Interviewer: The target is UPF0235 protein GX630_07605, from Actinomycetota: MASRKTRRATLSGDDQSPGQAEIGPAIRVGTDALLVGVRVSPSARRTVLRGLYGDRLKVAVSAPPEDNRANQALTEVLAGWLGLRREDVRIEAGHASRDKVVAFAGISEAQLRSKLARLLEADRR

The starting minibinder is: QSPEERFEARIEYLKYLVRKGDEEGFYVALRLFIRGVKAGRYKVDYDDLEDLREQAEDFIAKLPEELRRELQ

This is the structural model for those sequences.
Amino acid sequence: MASRKTRRATLSGDDQSPGQAEIGPAIRVGTDALLVGVRVSPSARRTVLRGLYGDRLKVAVSAPPEDNRANQALTEVLAGWLGLRREDVRIEAGHASRDKVVAFAGISEAQLRSKLARLLEADRR
Amino acid sequence: QSPEERFEARIEYLKYLVRKGDEEGFYVALRLFIRGVKAGRYKVDYDDLEDLREQAEDFIAKLPEELRRELQ
């Protein structure tokens, strides 16, 4: 029950600047999972993290949108990037939309925030 | 339909025409798309534009020079 607060999680996008405004997606605490908004571009040339779209992750997947293929590709790639099990990542809302809510189970808010910050930092190159 | 959704639909259609090999269809759809961009009908996602440009490279190379310049 400690996960019931609805609070935007914030992480610094600049690791070396303590106290700076944090850059990262909002993380909301759901009943049994952590919820993150994701903006998805299907049918992309390659599957890649594109950074942030407002308070959401921005992700391109090469899979087409039809037959749940882009949704499956999204959950698989997020699980792989974050080192999570596939069953711990699922689409919570927005199955037919580019604007999705993804649920992450089996991980604390602090851990998820840290993993996402590292992922976003590595993607900046 | 929102400006974002209009943009998304247009981009997916242009990508579909590339995969289909429909050069004439692509040219016509692209001209309409550029007109819509200039008229402010879309909320443009520049990552999606660059992705389209990469996928449509061969089609774009065959376009009239004026149109190629309008693609940046």

Designer: All structures and binding changes here are computed predictions, unconfirmed by measurement.

Interviewer: The first trial makes Glu8→Asp, Leu30→Ala and Lys43→Glu in the binder. Glu8 salt-bridges target Arg39 and rests against Arg98, Leu30 has no lasting contact, and Lys43 grazes target Tyr53. Would binding differ?

Designer: No, predicted binding is essentially the same, so the start remains the working design. Asp8 pairs with both arginines, and binder Asp45 and Asp48 gain bridges to target Arg39, without evident benefit.

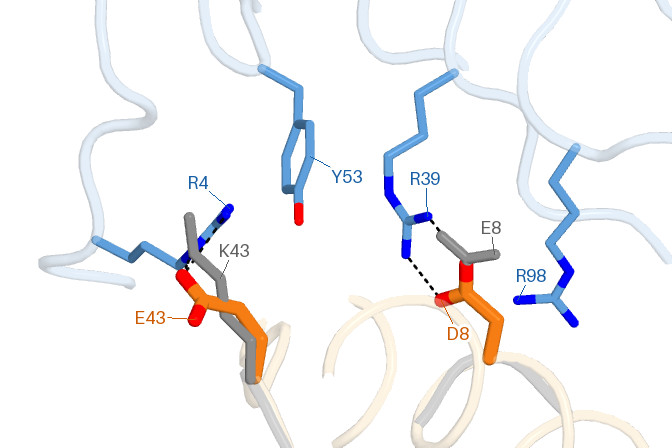
Glu8→Asp and Lys43→Glu near target Arg39, Tyr53 and Arg98, with old side chains gray, new ones orange and target residues blue. Dashes in these pictures mark polar contacts in a single prediction; a bond that most other predictions lack is treated as absent in the text.

Interviewer: Next come Glu4→Ser, Lys15→Phe and Lys43→Ile, at residues that only brush the target. Can this variant out-bind the working design?

Designer: No, it is predicted to fall short. Phe15 settles against target Ser43, but binder Asp48 loses its bridge to target Arg50, which may contribute.

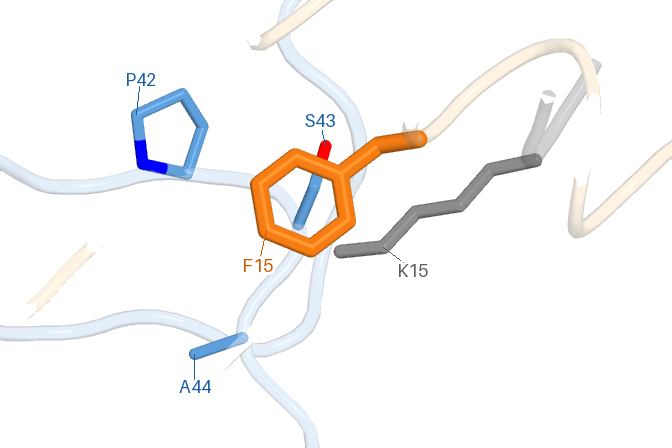
Lys15→Phe beside target Pro42, Ser43 and Ala44.

Interviewer: Binder Asp48 hydrogen-bonds to target Ser41 and bridges Arg50 and Arg98, while binder Glu4 and Arg19 make glancing contacts. Do Glu4→Asp, Arg19→Gln and Asp48→Leu weaken the interaction?

Designer: Yes, greatly in the prediction, which finds no reliable bound arrangement. Leucine cannot supply Asp48's polar bonds, a plausible cause.

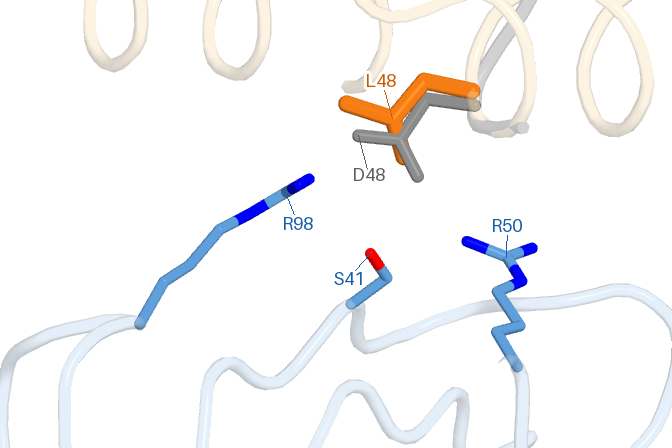
Asp48→Leu overlaid on the earlier pose, with target Ser41, Arg50 and Arg98.

Interviewer: Binder Glu8 and Glu12 bridge target Arg39 and Arg98 respectively, and binder Lys15 skims the target's Ser43 loop. Do Glu8→Asp, Glu12→Asp and Lys15→Gly hurt binding?

Designer: No, they help predicted binding greatly, and all three enter the working design. The aspartates keep those bridges, while Gly15 makes no stable contact. Binder Glu4 gains a bridge to target Arg56, and binder Arg19 meets target Pro65, though some contacts with target Ala44 and Arg45 disappear. Shorter acids and one less positive charge may suit this basic surface, but no edit earns the credit alone.

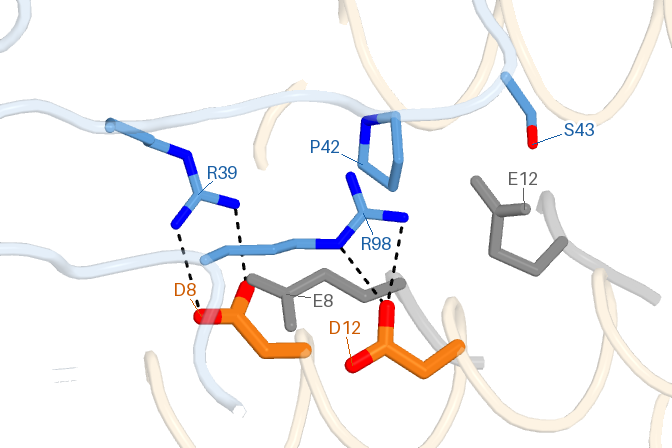
Glu8→Asp and Glu12→Asp with target Arg39 and Arg98.

Interviewer: Binder Glu4 now bridges target Arg39 and Arg56, Glu54 grazes target Arg45, and Gln55 hydrogen-bonds to target Ser43's backbone. Would Glu4→Ser, Glu54→Arg and Gln55→Val change binding?

Designer: Yes, it is predicted to be far weaker. Arg54 picks up a bond to that backbone, but Glu4's bridges and Gln55's bond vanish. Losing two acids probably reduces attraction.

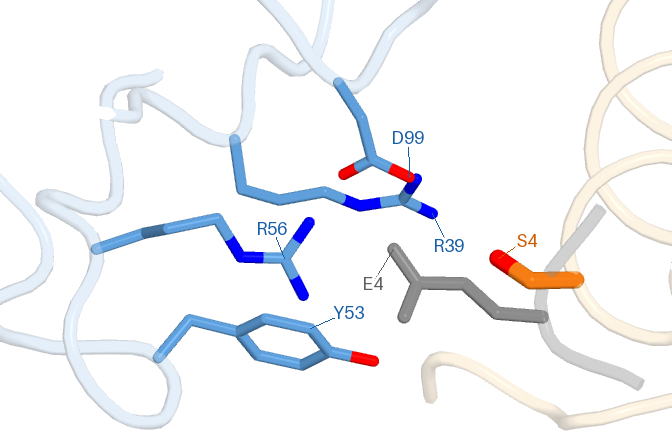
Glu4→Ser near target Arg39, Tyr53, Arg56 and Asp99.

Interviewer: Take Arg19→Lys, Asp45→Ser and Asp51→Glu. Arg19 pairs with target Glu66, Asp45 with target Arg39 and Lys58, and Asp51 with target Arg50. Can this variant out-bind the working design?

Designer: No, it falls far short in modelling, with no convincing placement. Asp45→Ser is my suspect, since it alone removes a charge.

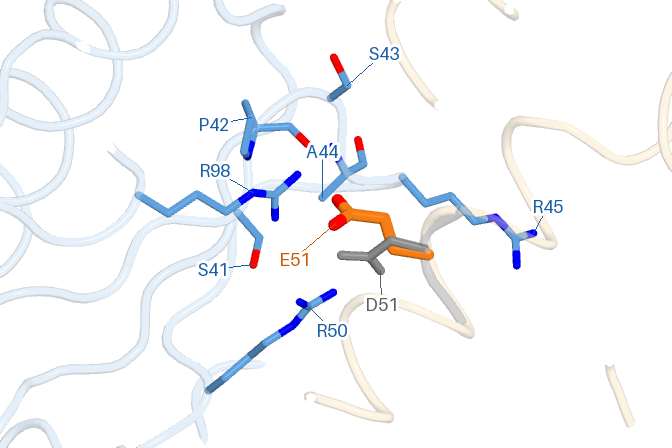
Asp51→Glu overlaid on the earlier pose, near target Ala44, Arg45 and Arg50.

Interviewer: Binder Lys43 and Asp45 lean on target Tyr53, and binder Asp45 and Asp48 both bridge target Arg39. Do Lys43→Val, Asp45→Glu and Asp48→Gln weaken the interaction?

Designer: Yes, the computed interaction weakens sharply, leaving the complex uncertain. Lengthening one acid and neutralizing another may disrupt their shared hold on that arginine.

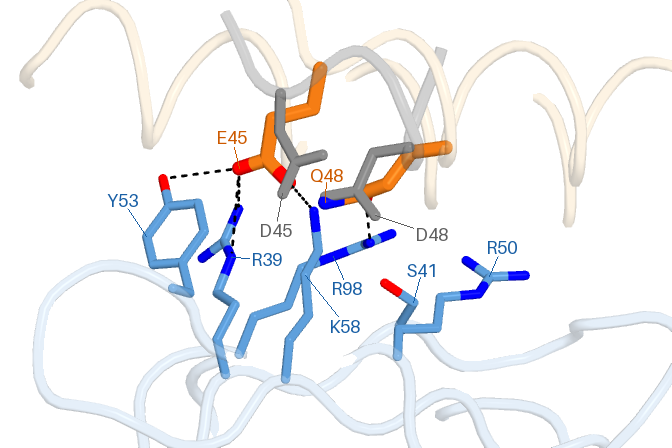
Asp45→Glu and Asp48→Gln with target Arg39, Ser41, Lys58 and Arg98.

Interviewer: Binder Asp8 bridges target Arg39, Asp47 bridges target Lys58, and Glu54 hardly reaches target Arg45. Do Asp8→Glu, Asp47→Phe and Glu54→Arg hurt binding?

Designer: Yes, predicted binding suffers badly, and no dependable fit emerges. Removing two acids while adding an arginine probably works against this positive surface.

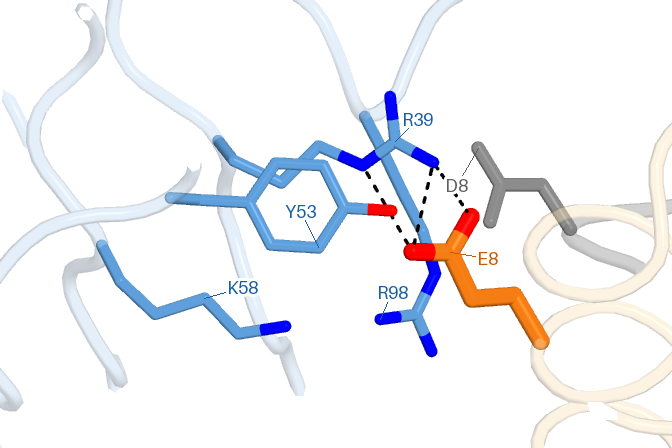
Asp8→Glu with target Arg39, Tyr53, Lys58 and Arg98.

Interviewer: Would Asp8→Glu, Glu54→Ser and Gln55→Arg change binding? The old residues meet target Arg39, Arg45 (faintly) and Ser43, respectively.

Designer: Yes, expected binding is much weaker, with no trustworthy arrangement. The binder again becomes more positive, so the longer acid need not be the cause.

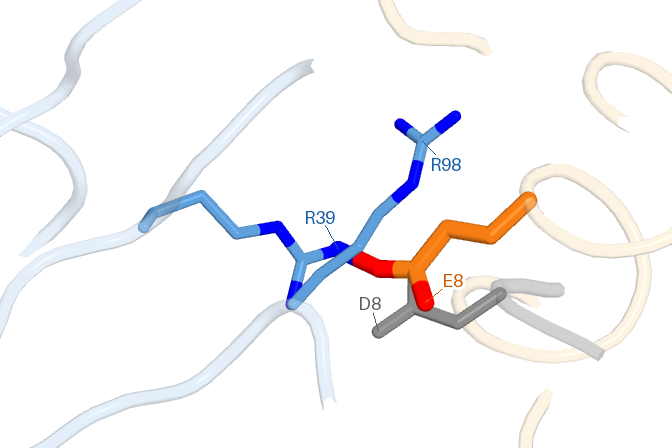
Asp8→Glu beside target Arg39 and Arg98.

Interviewer: Now Asp12→Met, Asp47→Lys and Gln55→Leu replace the partners of target Arg98, Lys58 and Ser43. Can this variant out-bind the working design?

Designer: No, it is predicted to fall far short and cannot be placed reliably. None of the replacements can keep the old polar bonds, and Lys47 may repel target Lys58.

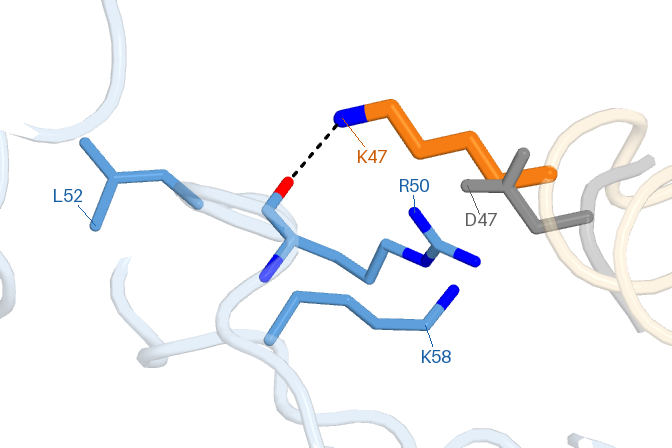
Asp47→Lys near target Arg50, Leu52 and Lys58.

Interviewer: Do Asp12→Arg, Lys43→Pro and Gln55→Asp weaken the interaction? The original residues contact target Arg98, Tyr53 and Ser43, in that order.

Designer: Yes, severely in the prediction, with no clear docking. Arg12 would face a like charge, and proline might distort the binder's loop.

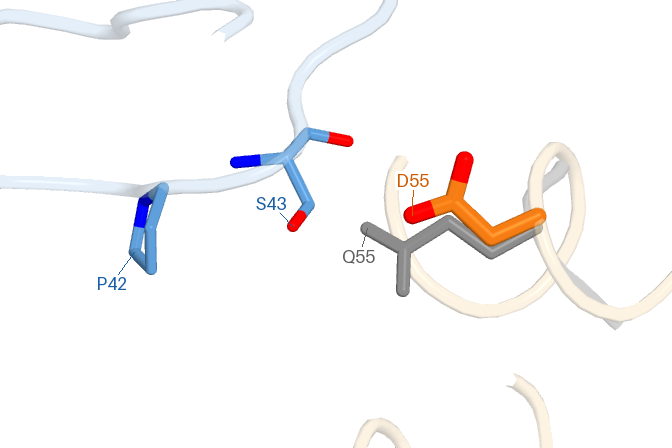
Gln55→Asp overlaid on the earlier pose, beside target Pro42 and Ser43.

Interviewer: Binder Asp45, Asp47 and Asp48 together bridge target Arg39, Lys58 and Arg98. Do Asp45→Tyr, Asp47→Tyr and Asp48→Gln hurt binding?

Designer: Yes, modelled binding drops steeply, without a credible complex. Larger neutral side chains apparently cannot replace this acidic cluster.

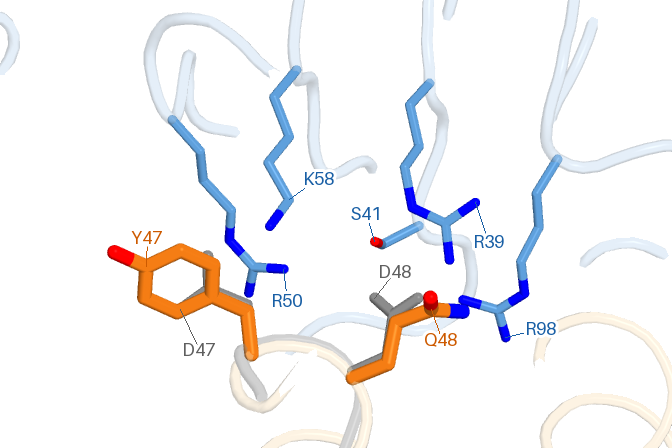
Asp47→Tyr and Asp48→Gln overlaid on the earlier pose, with target Arg39, Arg50, Lys58 and Arg98.

Interviewer: Binder Phe7 grazes target Arg39, Asp8 bridges it, and Arg19 meets target Pro65 and Glu66. Would Phe7→Leu, Asp8→Glu and Arg19→Asn change binding?

Designer: Yes, predicted binding is far weaker and the placement doubtful. Asparagine cannot keep Arg19's salt bridge, which may matter. Every return to Glu8 so far fares badly, but always alongside other edits.

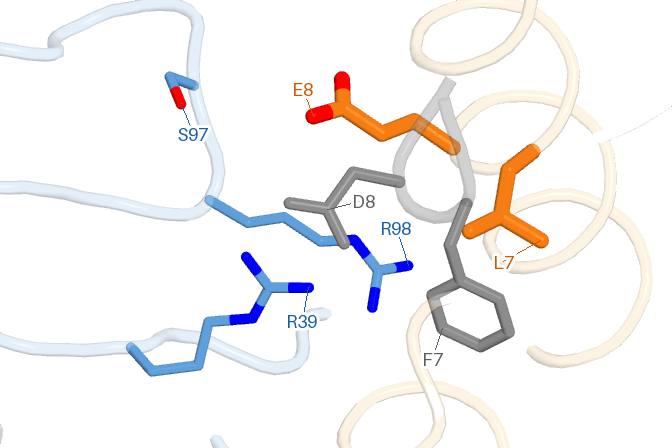
Asp8→Glu and Phe7→Leu near target Arg39, Ser97 and Arg98.

Interviewer: Leu30→Ala, Val37→Leu and Glu57→Pro alter helix residues without lasting target contacts. Can this variant out-bind the working design?

Designer: Yes, it is predicted to, and all three join the working design. The new residues make no stable contacts either, so the interface doesn't explain the gain. A change in the binder's own packing or rigidity is possible.

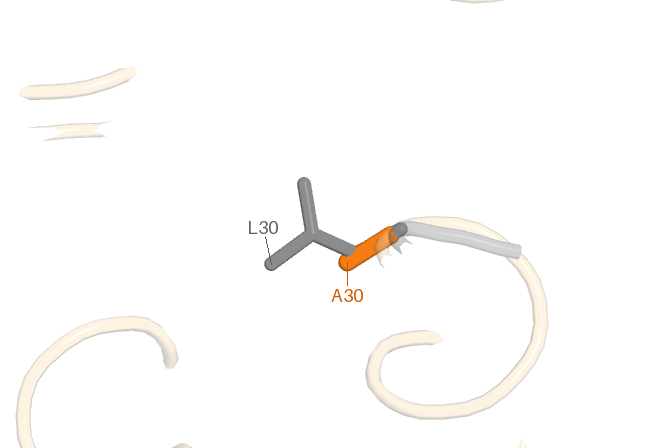
Leu30→Ala, with no target residue close enough to draw.

Interviewer: Binder Asp12 and Asp48 both bridge target Arg98, while binder Asp22 has no regular target partner. Do Asp12→Arg, Asp22→Asn and Asp48→Glu weaken the interaction?

Designer: Yes, the predicted loss is large, with no settled binding position. Charge reversal beside target Arg98 is again a likely contributor.

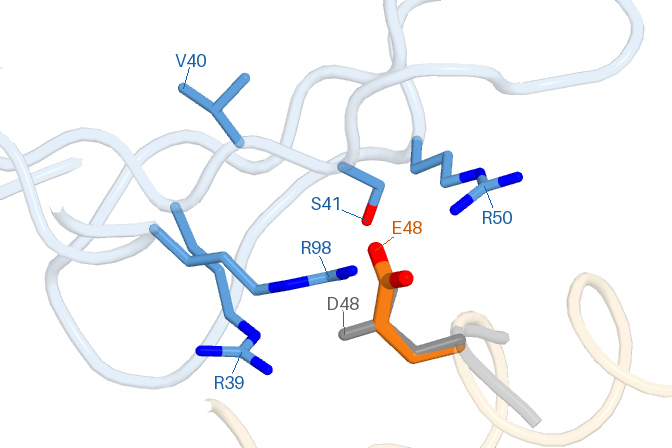
Asp48→Glu overlaid on the earlier pose, with target Arg39, Ser41, Arg50 and Arg98.

Interviewer: Binder Glu4 bridges target Arg39 and Arg56. Binder Tyr16 brushes target Glu66, which pairs with binder Arg19. Do Glu4→Trp, Tyr16→Glu and Arg19→Leu hurt binding?

Designer: Yes, computed binding suffers greatly, and the fit is unresolved. Hydrophobic replacements presumably forfeit salt bridges at both ends of the first helix.

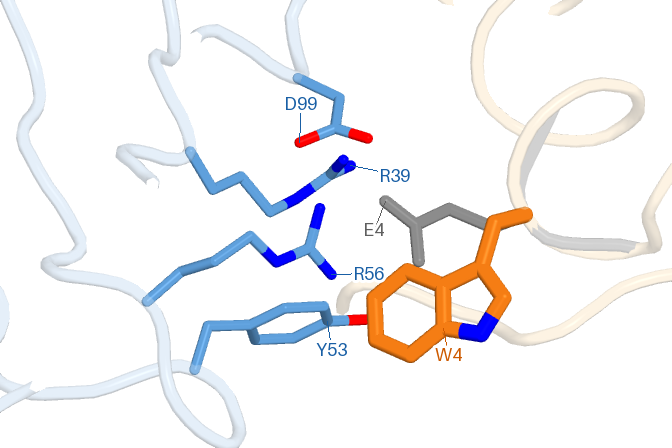
Glu4→Trp overlaid on the earlier pose, near target Arg39, Tyr53 and Arg56.

Interviewer: Binder Val44 skims target Tyr53, Asp47 nestles against target Arg50 and Lys58, and Gln55 bonds to target Ser43. Would Val44→Ile, Asp47→Glu and Gln55→Ala change binding?

Designer: Yes, it is predicted to be much weaker. Glu47 keeps the bridge to target Lys58 but loses the packing, Ala55 loses the hydrogen bond, and binder Glu4 releases target Arg39. Preserving charge alone seems insufficient.

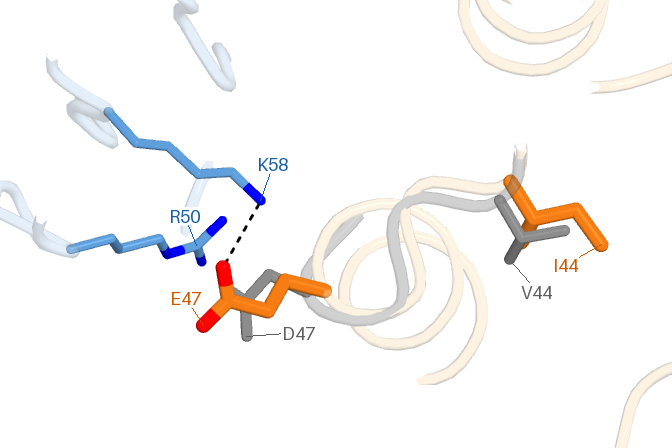
Asp47→Glu and Val44→Ile with target Arg50 and Lys58.

Interviewer: Binder Asp48 holds target Arg39, Ser41 and Arg98. Binder Gln55 bonds to target Ser43, and Pro57 has no stable contact. Do Asp48→Glu, Gln55→Asp and Pro57→Glu weaken the interaction?

Designer: Yes, greatly in the prediction. Glu48 trades target Arg39 for Arg50, and Asp55 gives up its backbone bond, joining binder Glu54 in bridging target Arg45. The particular partners, or the proline, may matter more than added salt bridges.

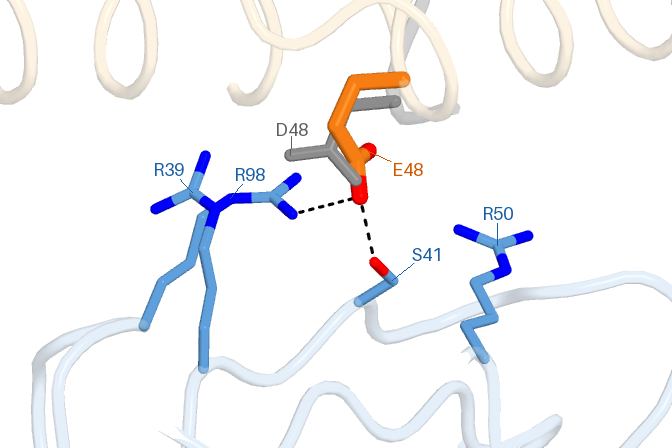
Asp48→Glu with target Arg39, Ser41, Arg50 and Arg98.

Interviewer: Which design is best overall?

Designer: The one carrying Glu8→Asp, Glu12→Asp, Lys15→Gly, Leu30→Ala, Val37→Leu and Glu57→Pro, with a confidently modelled interface and far better predicted binding than the start: QSPEERFDARIDYLGYLVRKGDEEGFYVAARLFIRGLKAGRYKVDYDDLEDLREQAPDFIAKLPEELRRELQ

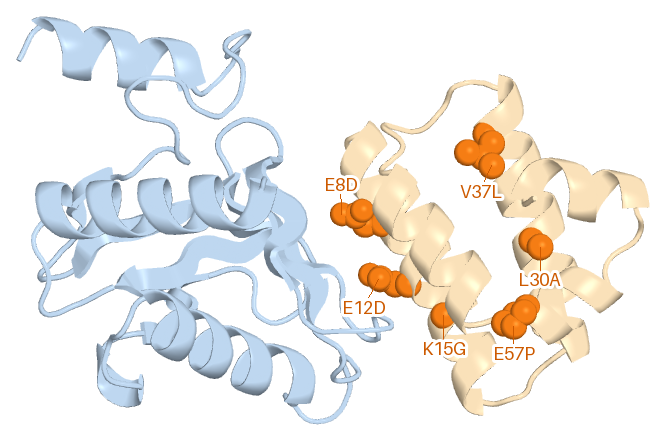
The final complex, with the target pale blue, the binder pale orange and side chains that differ from the start as orange spheres.

Interviewer: What does this target want from a binder?

Designer: The predictions favor precisely placed acids facing target Arg39, Arg50, Arg56, Lys58 and Arg98. The binder supplies Glu4, Asp8 and Asp12 from its first helix, and Asp45, Asp47, Asp48 and Asp51 from a loop and its third helix. Around these, they favor binder Arg19 against target Pro65 and Glu66, Lys43 against target Tyr53, and Gln55 donating a hydrogen bond to target Ser43's backbone.

They disfavor variants that neutralize or reverse those acids, lengthen the aspartates, or replace Arg19 or Gln55. Because the edits always come in groups, each single-position preference remains an inference.